Interviewer: This site on a pancrustacean calponin-homology (CH) domain-containing protein mixes greasy side chains with charged and polar ones. How does a nanobody cover the former while satisfying the latter?

The target is: MCEESWRDCCAWLTRIGLITQEHRANSPTATVKDLAYNLRDGVQICRLLNLIQPNSLDLKDISQKPQMAQFLCLRNIRTFLQVCKNVFELKDTDLFQPSMLFDLSDFGKVLCTLSKLSSCPKAQRSNIP

The starting nanobody is: EVQLVESGGGLVQAGDSLRLSCTASGRSISGSEVAWFRQAPGKEREFVSVIDLRKGNTDYADSVRGRFSISADSAKNTVYLQMNSLKPEDTAVYYCAVFDPSIDDPFLDEDEIFHWGQGTQVTVSS

Folding the sequences together gives this model.
């Protein structure tokens, strides 16, 4: 389980440039919800893949302004998971189910996927600690 | 299983209006999100509009914002797309779709997680 890693996850996302140091999730008073709500619409996790390795996906293939429309957000999340498997070679057991993020039904599993992504060979070559 | 039937398509002139209907059967859509997509010849299917029937929220693609309006009549299990100020670029087959949130497998084909209608042709002549 990767429970303690949500602050480690925020640190990684900050180092790679997805969020800033001033992001709400980096506040000393933040809770895991501050990170989770940032990721729920699937846009930021899709952008993350291109920060790790450019052109891992075409952002025109996702809904960049889904405004929490459920199926648009879930399509974004599904795209993220598909690229994690097909480009970053994560195993099915490393991946979360879309509802775990969108409904926040198991954000711990989401953090596990992000942790595995941060340690995969392509992320290590991009020099992201 | 939900079945969706689009209607109201046709041939119109630029500047005209047209109203599409999407009627669902097999289950109520009152707790669902229903979307319109369109596909022009030789192009990929693109998002047009969505309504969340539980919350009433709507959204639109930038290309149709201000010209198209999505609405619903839950008692008739029907969603509408009012299309005003039509342009030749709006020519496409228009599909309605409903998302099944109970399908959580990220690797199924999109046709297996969205329930799609058969489509209705809209042709806008200049």
């Amino acid at each position: 389980m990767c429970e303690e890693s949500w602050r480690d996850c925020c640190a990684w996302l900050t180092r790679i440039g997805l969020i800033t140091q001033e992001h709400r999730a980096n506040s000393p008073t933040a809770t895991v919800k501050d990170l989770a709500y940032n990721l729920r619409d699937g846009v930021q996790i899709c952008r993350l893949l291109n920060l790790i390795q450019p052109n891992s996906l075409d952002l025109k293939d996702i809904s960049q302004k889904p405004q929490m429309a459920q199926f648009l957000c879930l399509r974004n999340i599904r795209t993220f998971l598909q690229v994690c498997k097909n480009v970053f070679e994560l195993k099915d057991t490393d991946l979360f189910q879309p509802s775990m993020l969108f409904d926040l039904s198991d954000f711990g599993k989401v953090l596990c996927t992000l942790s595995k992504l941060s340690s995969c060979p392509k992320a290590q070559r991009s020099n992201i600690p | 299983e939900v079945q969706l039937v689009e209607s109201g398509g046709g041939l119109v002139q630029a500047g005209d209006s047209l109203r599409l209907s999407c009627t669902a059967s097999g289950r109520s859509i009152s707790g669902s999100e229903v979307a319109w997509f369109r596909q022009a010849p030789g192009k990929e299917r693109e998002f047009v509009s969505v309504i969340d029937l539980r919350k009433g929220n709507t959204d639109y693609a930038d290309s149709v914002r201000g010209r198209f309006s999505i609405s619903a009549d839950s008692a008739k299990n029907t969603v509408y797309l009012q299309m005003n100020s039509l342009k030749p670029e709006d020519t496409a087959v228009y599909y309605c779709a409903v998302f099944d949130p109970s399908i959580d497998d990220p690797f199924l084909d999109e046709d297996e997680i969205f329930h799609w209608g058969q489509g209705t042709q809209v042709t806008v002549s200049s």

Designer: Its framework and CDR loops surround target Phe71, while CDR3 also reaches target Arg75, Arg78, Leu81 and Ser99. Numbering runs sequentially along each chain, not by an antibody scheme. Nothing is assayed; all structures and binding effects are predictions. Each mutant is compared with the reference, the best design so far.

Interviewer: What does A35Y+L108D do to the nanobody?

Designer: It is predicted to destabilize the complex greatly. Binder Ala35 lies against target Phe71, and the backbone of binder Leu108 hydrogen-bonds to target Arg78. Tyrosine may crowd the target's ring, but the mutant cannot be placed reliably, and neither substitution is isolated.

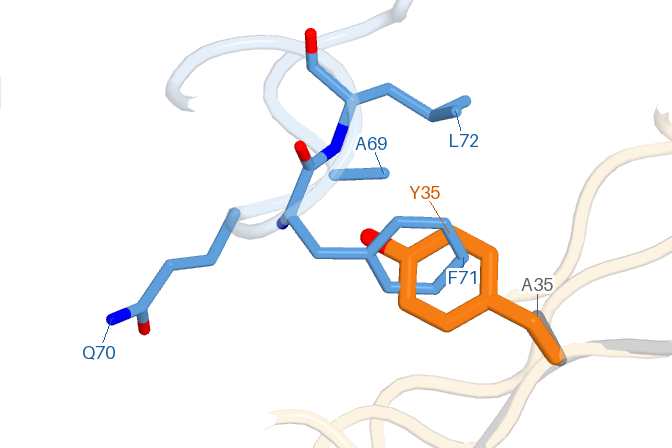
A35Y laid onto the earlier pose near target Phe71 and Leu72, with the old side chain gray, the new one orange and target residues blue. Each close-up shows one of several predicted models, with close polar atoms joined by dashes; the text goes by what most predictions agree on, which may be fewer bonds.

Interviewer: And L108T alone?

Designer: It comes out ahead in the prediction and becomes the reference. Threonine keeps the backbone hydrogen bond to target Arg78, so the contacts do not explain the gain.

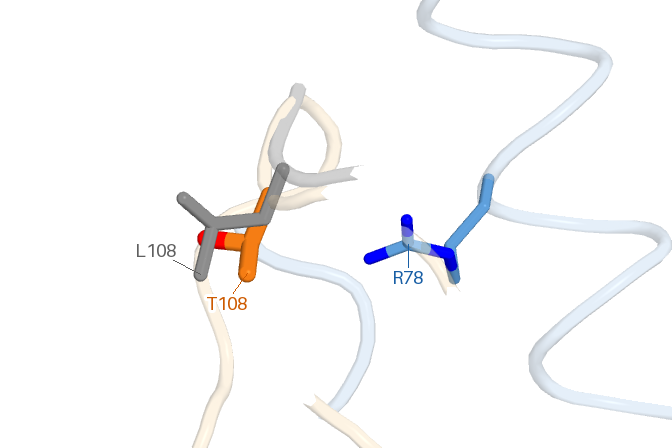
L108T beside target Arg78.

Interviewer: How about N57H+F107Y?

Designer: A large predicted loss. Binder Asn57 grazes target Met68, while binder Phe107 nestles among target Leu81, Gln82, Lys85 and Leu95. An added hydroxyl may suit that partly greasy patch badly, though no dependable pose emerges and the histidine could contribute.

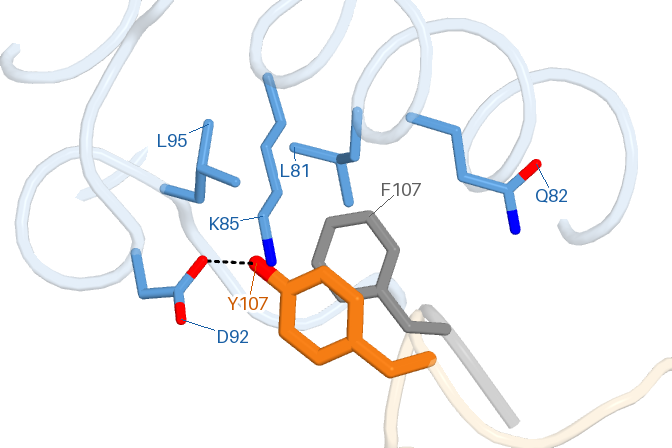
F107Y among target Leu81, Gln82, Lys85, Asp92 and Leu95.

Interviewer: What happens with R54L+N57V in CDR2?

Designer: That mutant is a poorer predicted binder. Position 54 has no persistent target contact either way, and valine loses the light touch of binder Asn57 on target Met68. Exposing greasy side chains may cost something, but the contacts say little.

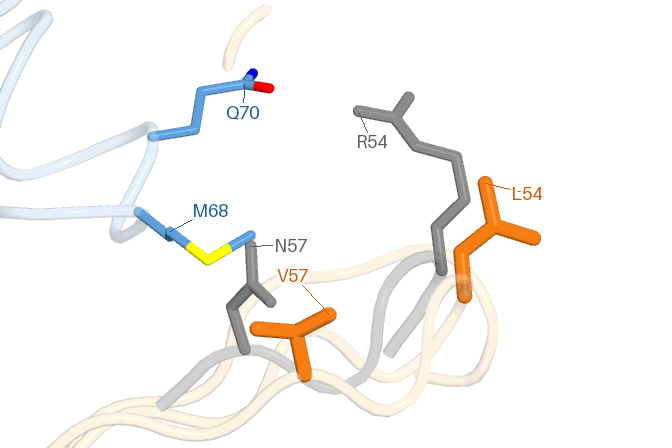
R54L+N57V with target Met68 and Gln70.

Interviewer: And T108R+F114N?

Designer: It comes out far behind in the prediction. Binder Arg108 loses the backbone bond to target Arg78, perhaps through repulsion between like charges. Binder Asn114 still meets target Phe71, but a small amide probably covers it less well than phenylalanine does. Either could be responsible.

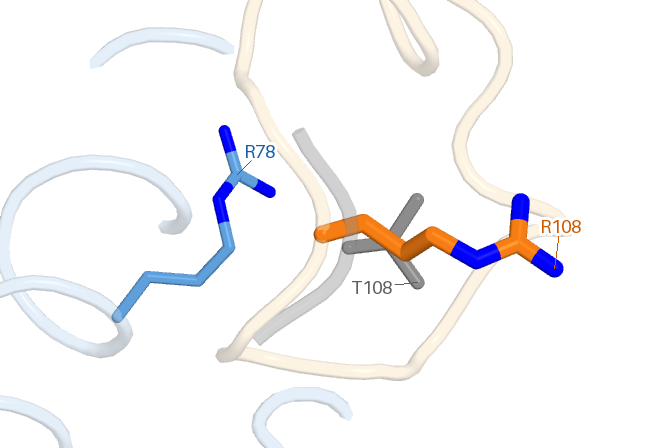
T108R near target Arg78.

Interviewer: What about D59P?

Designer: It is predicted to be harmful. Binder Asp59 rests against target Leu72, whereas proline meets target Gln67 and Ala69 instead. Giving up the leucine contact may be the cost in this setting.

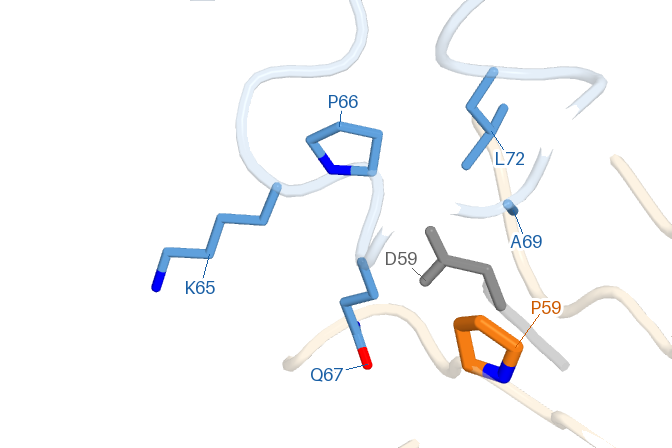
D59P with target Gln67, Ala69 and Leu72.

Interviewer: How does F107Y+E110L fare?

Designer: It is a much poorer predicted binder, with no trustworthy placement. In the reference, binder Glu110 touches target Phe71 and forms a salt bridge with target Arg75, which leucine cannot do. Tyrosine again alters the ring facing target Leu81 and Leu95, making it suspect, although it never appears alone.

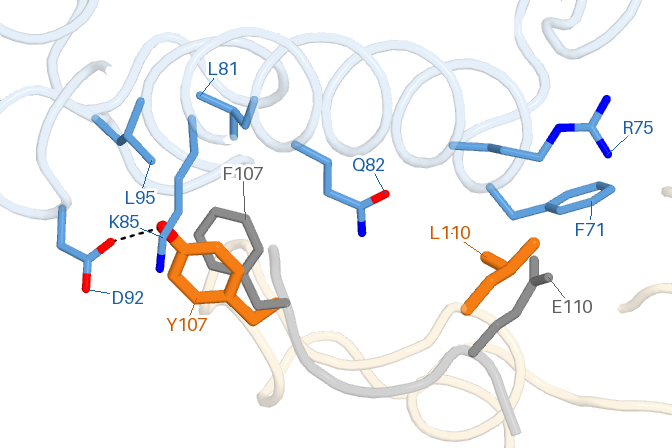
F107Y+E110L with target Phe71, Arg75, Leu81 and Leu95.

Interviewer: And D104S?

Designer: It is predicted to destabilize the complex strongly. Binder Asp104 hydrogen-bonds to both the backbone and the side chain of target Ser99. Serine merely brushes target Gln97 and Pro98, suggesting that its short hydroxyl cannot replace the reach and accepting oxygens of a carboxylate.

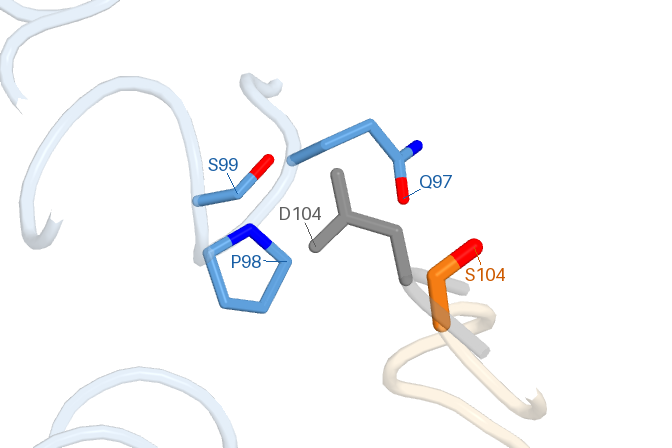
D104S beside target Gln97, Pro98 and Ser99.

Interviewer: What comes of T58S+D105E?

Designer: A large predicted loss, despite the conservative chemistry. Binder position 58 has no lasting target contact before or after, and Glu105 retains the backbone bond to target Arg78. Nearby backbone bonds change, however: binder Ile103 gains one to that arginine, binder Thr108 loses its own, and binder Pro106 lets go of target Gln82. The longer side chain may rearrange CDR3, though its effect is not isolated.

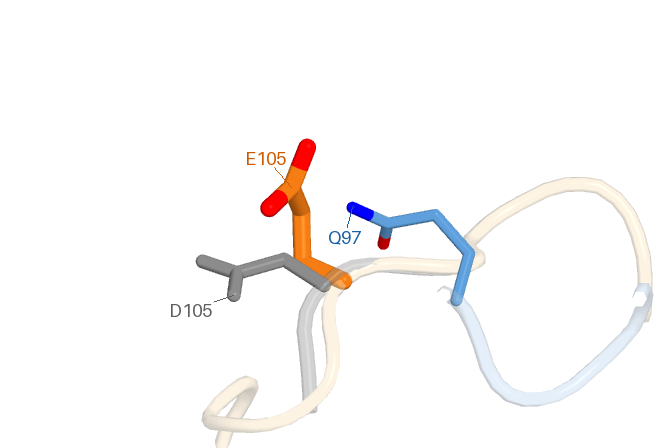
D105E near target Gln97.

Interviewer: How about E110D?

Designer: It falls far behind in the prediction. The salt bridge to target Arg75 and the contact with target Phe71 both disappear, leaving a glancing touch on target Arg78. Since the charge is unchanged, glutamate's extra length appears to matter.

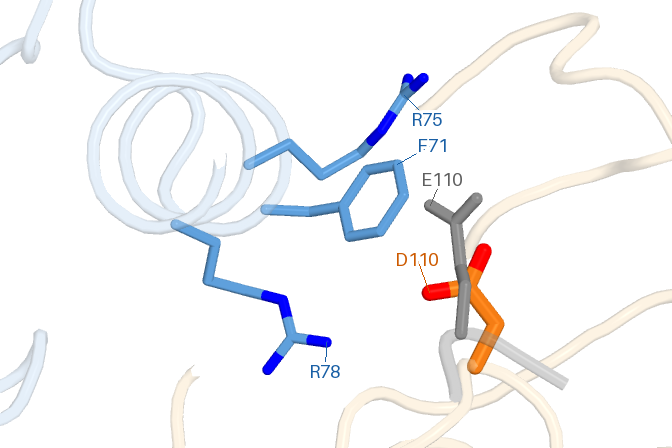
E110D with target Phe71, Arg75 and Arg78.

Interviewer: And V50L+F99V?

Designer: The pair is predicted to be very harmful. Binder Phe99 spans target Gln70, Phe71 and Leu74, of which valine reaches only Phe71. Binder Val50 skims target Ala69 and Leu72, while leucine presses on that alanine. The pose shifts, and binder Asp59 leaves target Leu72. Lost aromatic coverage, added bulk or both could be at fault.

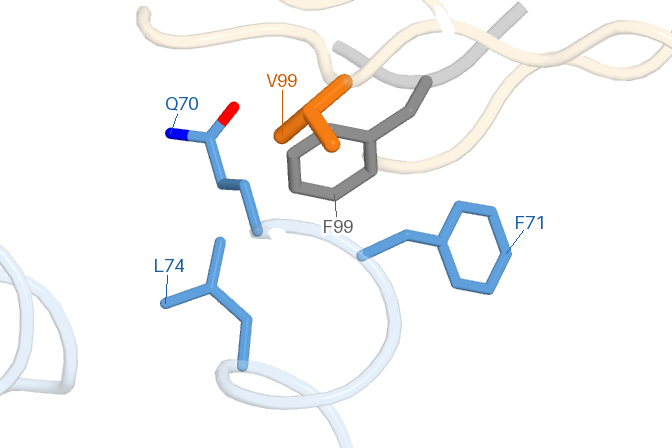
F99V with target Gln70, Phe71 and Leu74.

Interviewer: What does R54E+I113L do?

Designer: It gives a predicted gain and becomes the reference. Binder position 54 still lacks a lasting partner, and binder Leu113 lies against target Arg78 as isoleucine does. Leucine's shape may fit better, or the charge reversal may suit a site bearing arginines, but the contacts do not settle it.

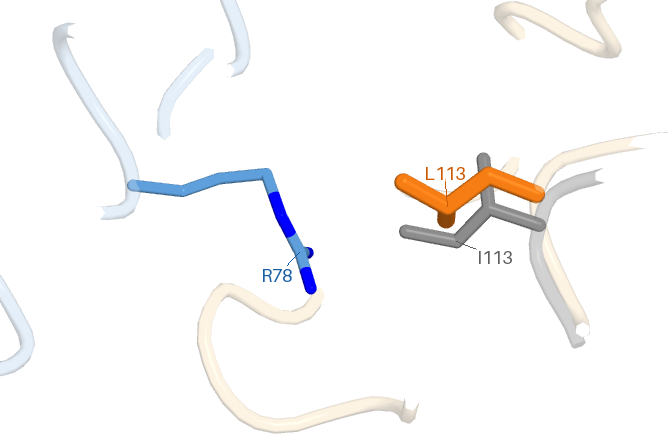
I113L beside target Arg78.

Interviewer: And V50D+D59P?

Designer: This pair is predicted to stabilize the complex and is carried forward. Binder Val50, which now rests on target Ala69 and Leu72, gives way to an aspartate that only grazes target Phe71. Binder Pro59 takes up the alanine contact while keeping the leucine contact of Asp59. Binder Glu33 also trades its packing and backbone bond with target Gln70 for a bond to that side chain. Since D59P alone is a predicted loss on an earlier reference, its value seems to depend on its surroundings.

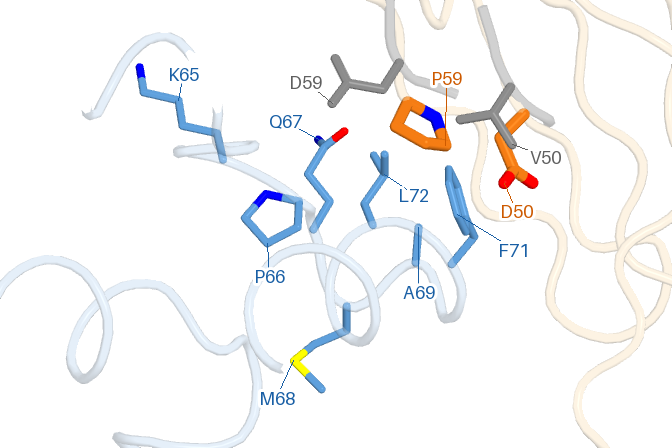
V50D+D59P with target Ala69, Phe71 and Leu72.

Interviewer: What about P101Q+F107N?

Designer: It is a far poorer predicted binder. Position 101 loses a faint contact with target Gln70. Binder Asn107 abandons target Leu81 and Leu95 and only skims target Gln82, Lys85 and Asp92. Elsewhere, binder Glu33 shifts its backbone partner from target Phe71 to Gln70, and binder Phe47 and Pro59 lose target Phe71 and Leu72, respectively. Lost hydrophobic burial is a plausible cause, though removing proline may also loosen CDR3.

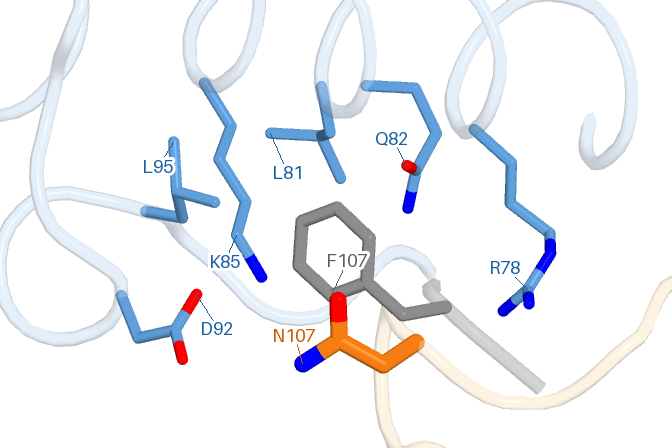
F107N among target Leu81, Gln82, Lys85, Asp92 and Leu95.

Interviewer: And D105V?

Designer: It is predicted to be strongly harmful. The backbone bond to target Arg78 goes, leaving valine in slight contact with target Arg78 and Pro98. Binder Pro106 loses its hold on target Gln82 and Pro98, while binder Asp104 swaps packing for a backbone bond at target Gln97. Aspartate may support a loop shape that branched, nonpolar valine cannot, which would also fit the glutamate mutant.

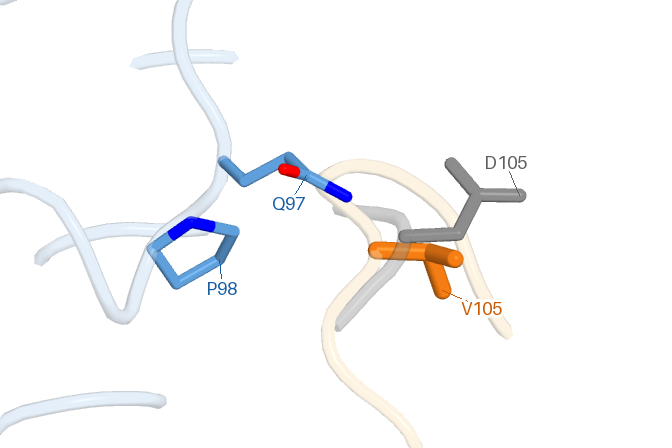
D105V near target Gln97 and Pro98.

Interviewer: Which design is best overall?

Designer: The one carrying V50D+R54E+D59P+L108T+I113L. It is a far better predicted binder than the start, with a confidently modelled interface.

Its sequence is: EVQLVESGGGLVQAGDSLRLSCTASGRSISGSEVAWFRQAPGKEREFVSDIDLEKGNTPYADSVRGRFSISADSAKNTVYLQMNSLKPEDTAVYYCAVFDPSIDDPFTDEDELFHWGQGTQVTVSS

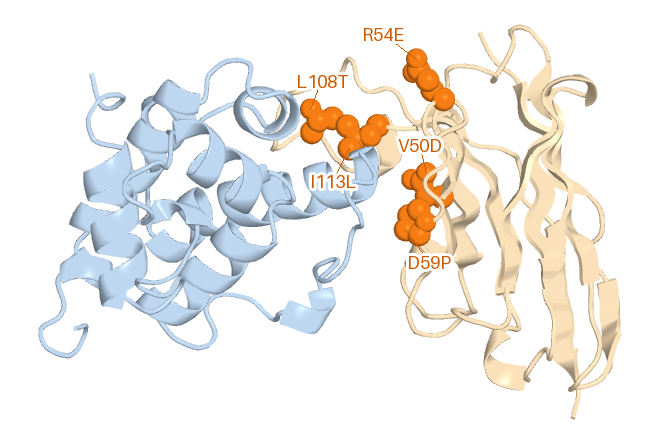
The whole final complex, with the target pale blue, the binder pale orange and side chains that differ from the start as orange spheres.

Interviewer: So what does this target want from a binder?

Designer: The predictions favor aromatic cover for target Phe71, supplied by binder Phe37, Phe47, Phe99 and Phe114, with binder Glu33 hydrogen-bonding alongside. They also favor binder Phe107 against target Leu81 and Leu95, and binder Pro59, accompanied by Asp50, against target Ala69 and Leu72.

Among the binder's acids, length appears to count: Glu110 reaches target Arg75, Asp104 pairs with target Ser99, and Asp105 seems to shape CDR3. Target Arg78 is met by the backbones of binder Asp105 and Thr108 and the side chain of binder Leu113.

The predictions argue against exchanging those acids, even for similar residues. Less certainly, because the evidence comes from paired substitutions, they disfavor shrinking the binder's aromatic side chains, adding polarity at 107, adding bulk at 35 or placing a charge at 108.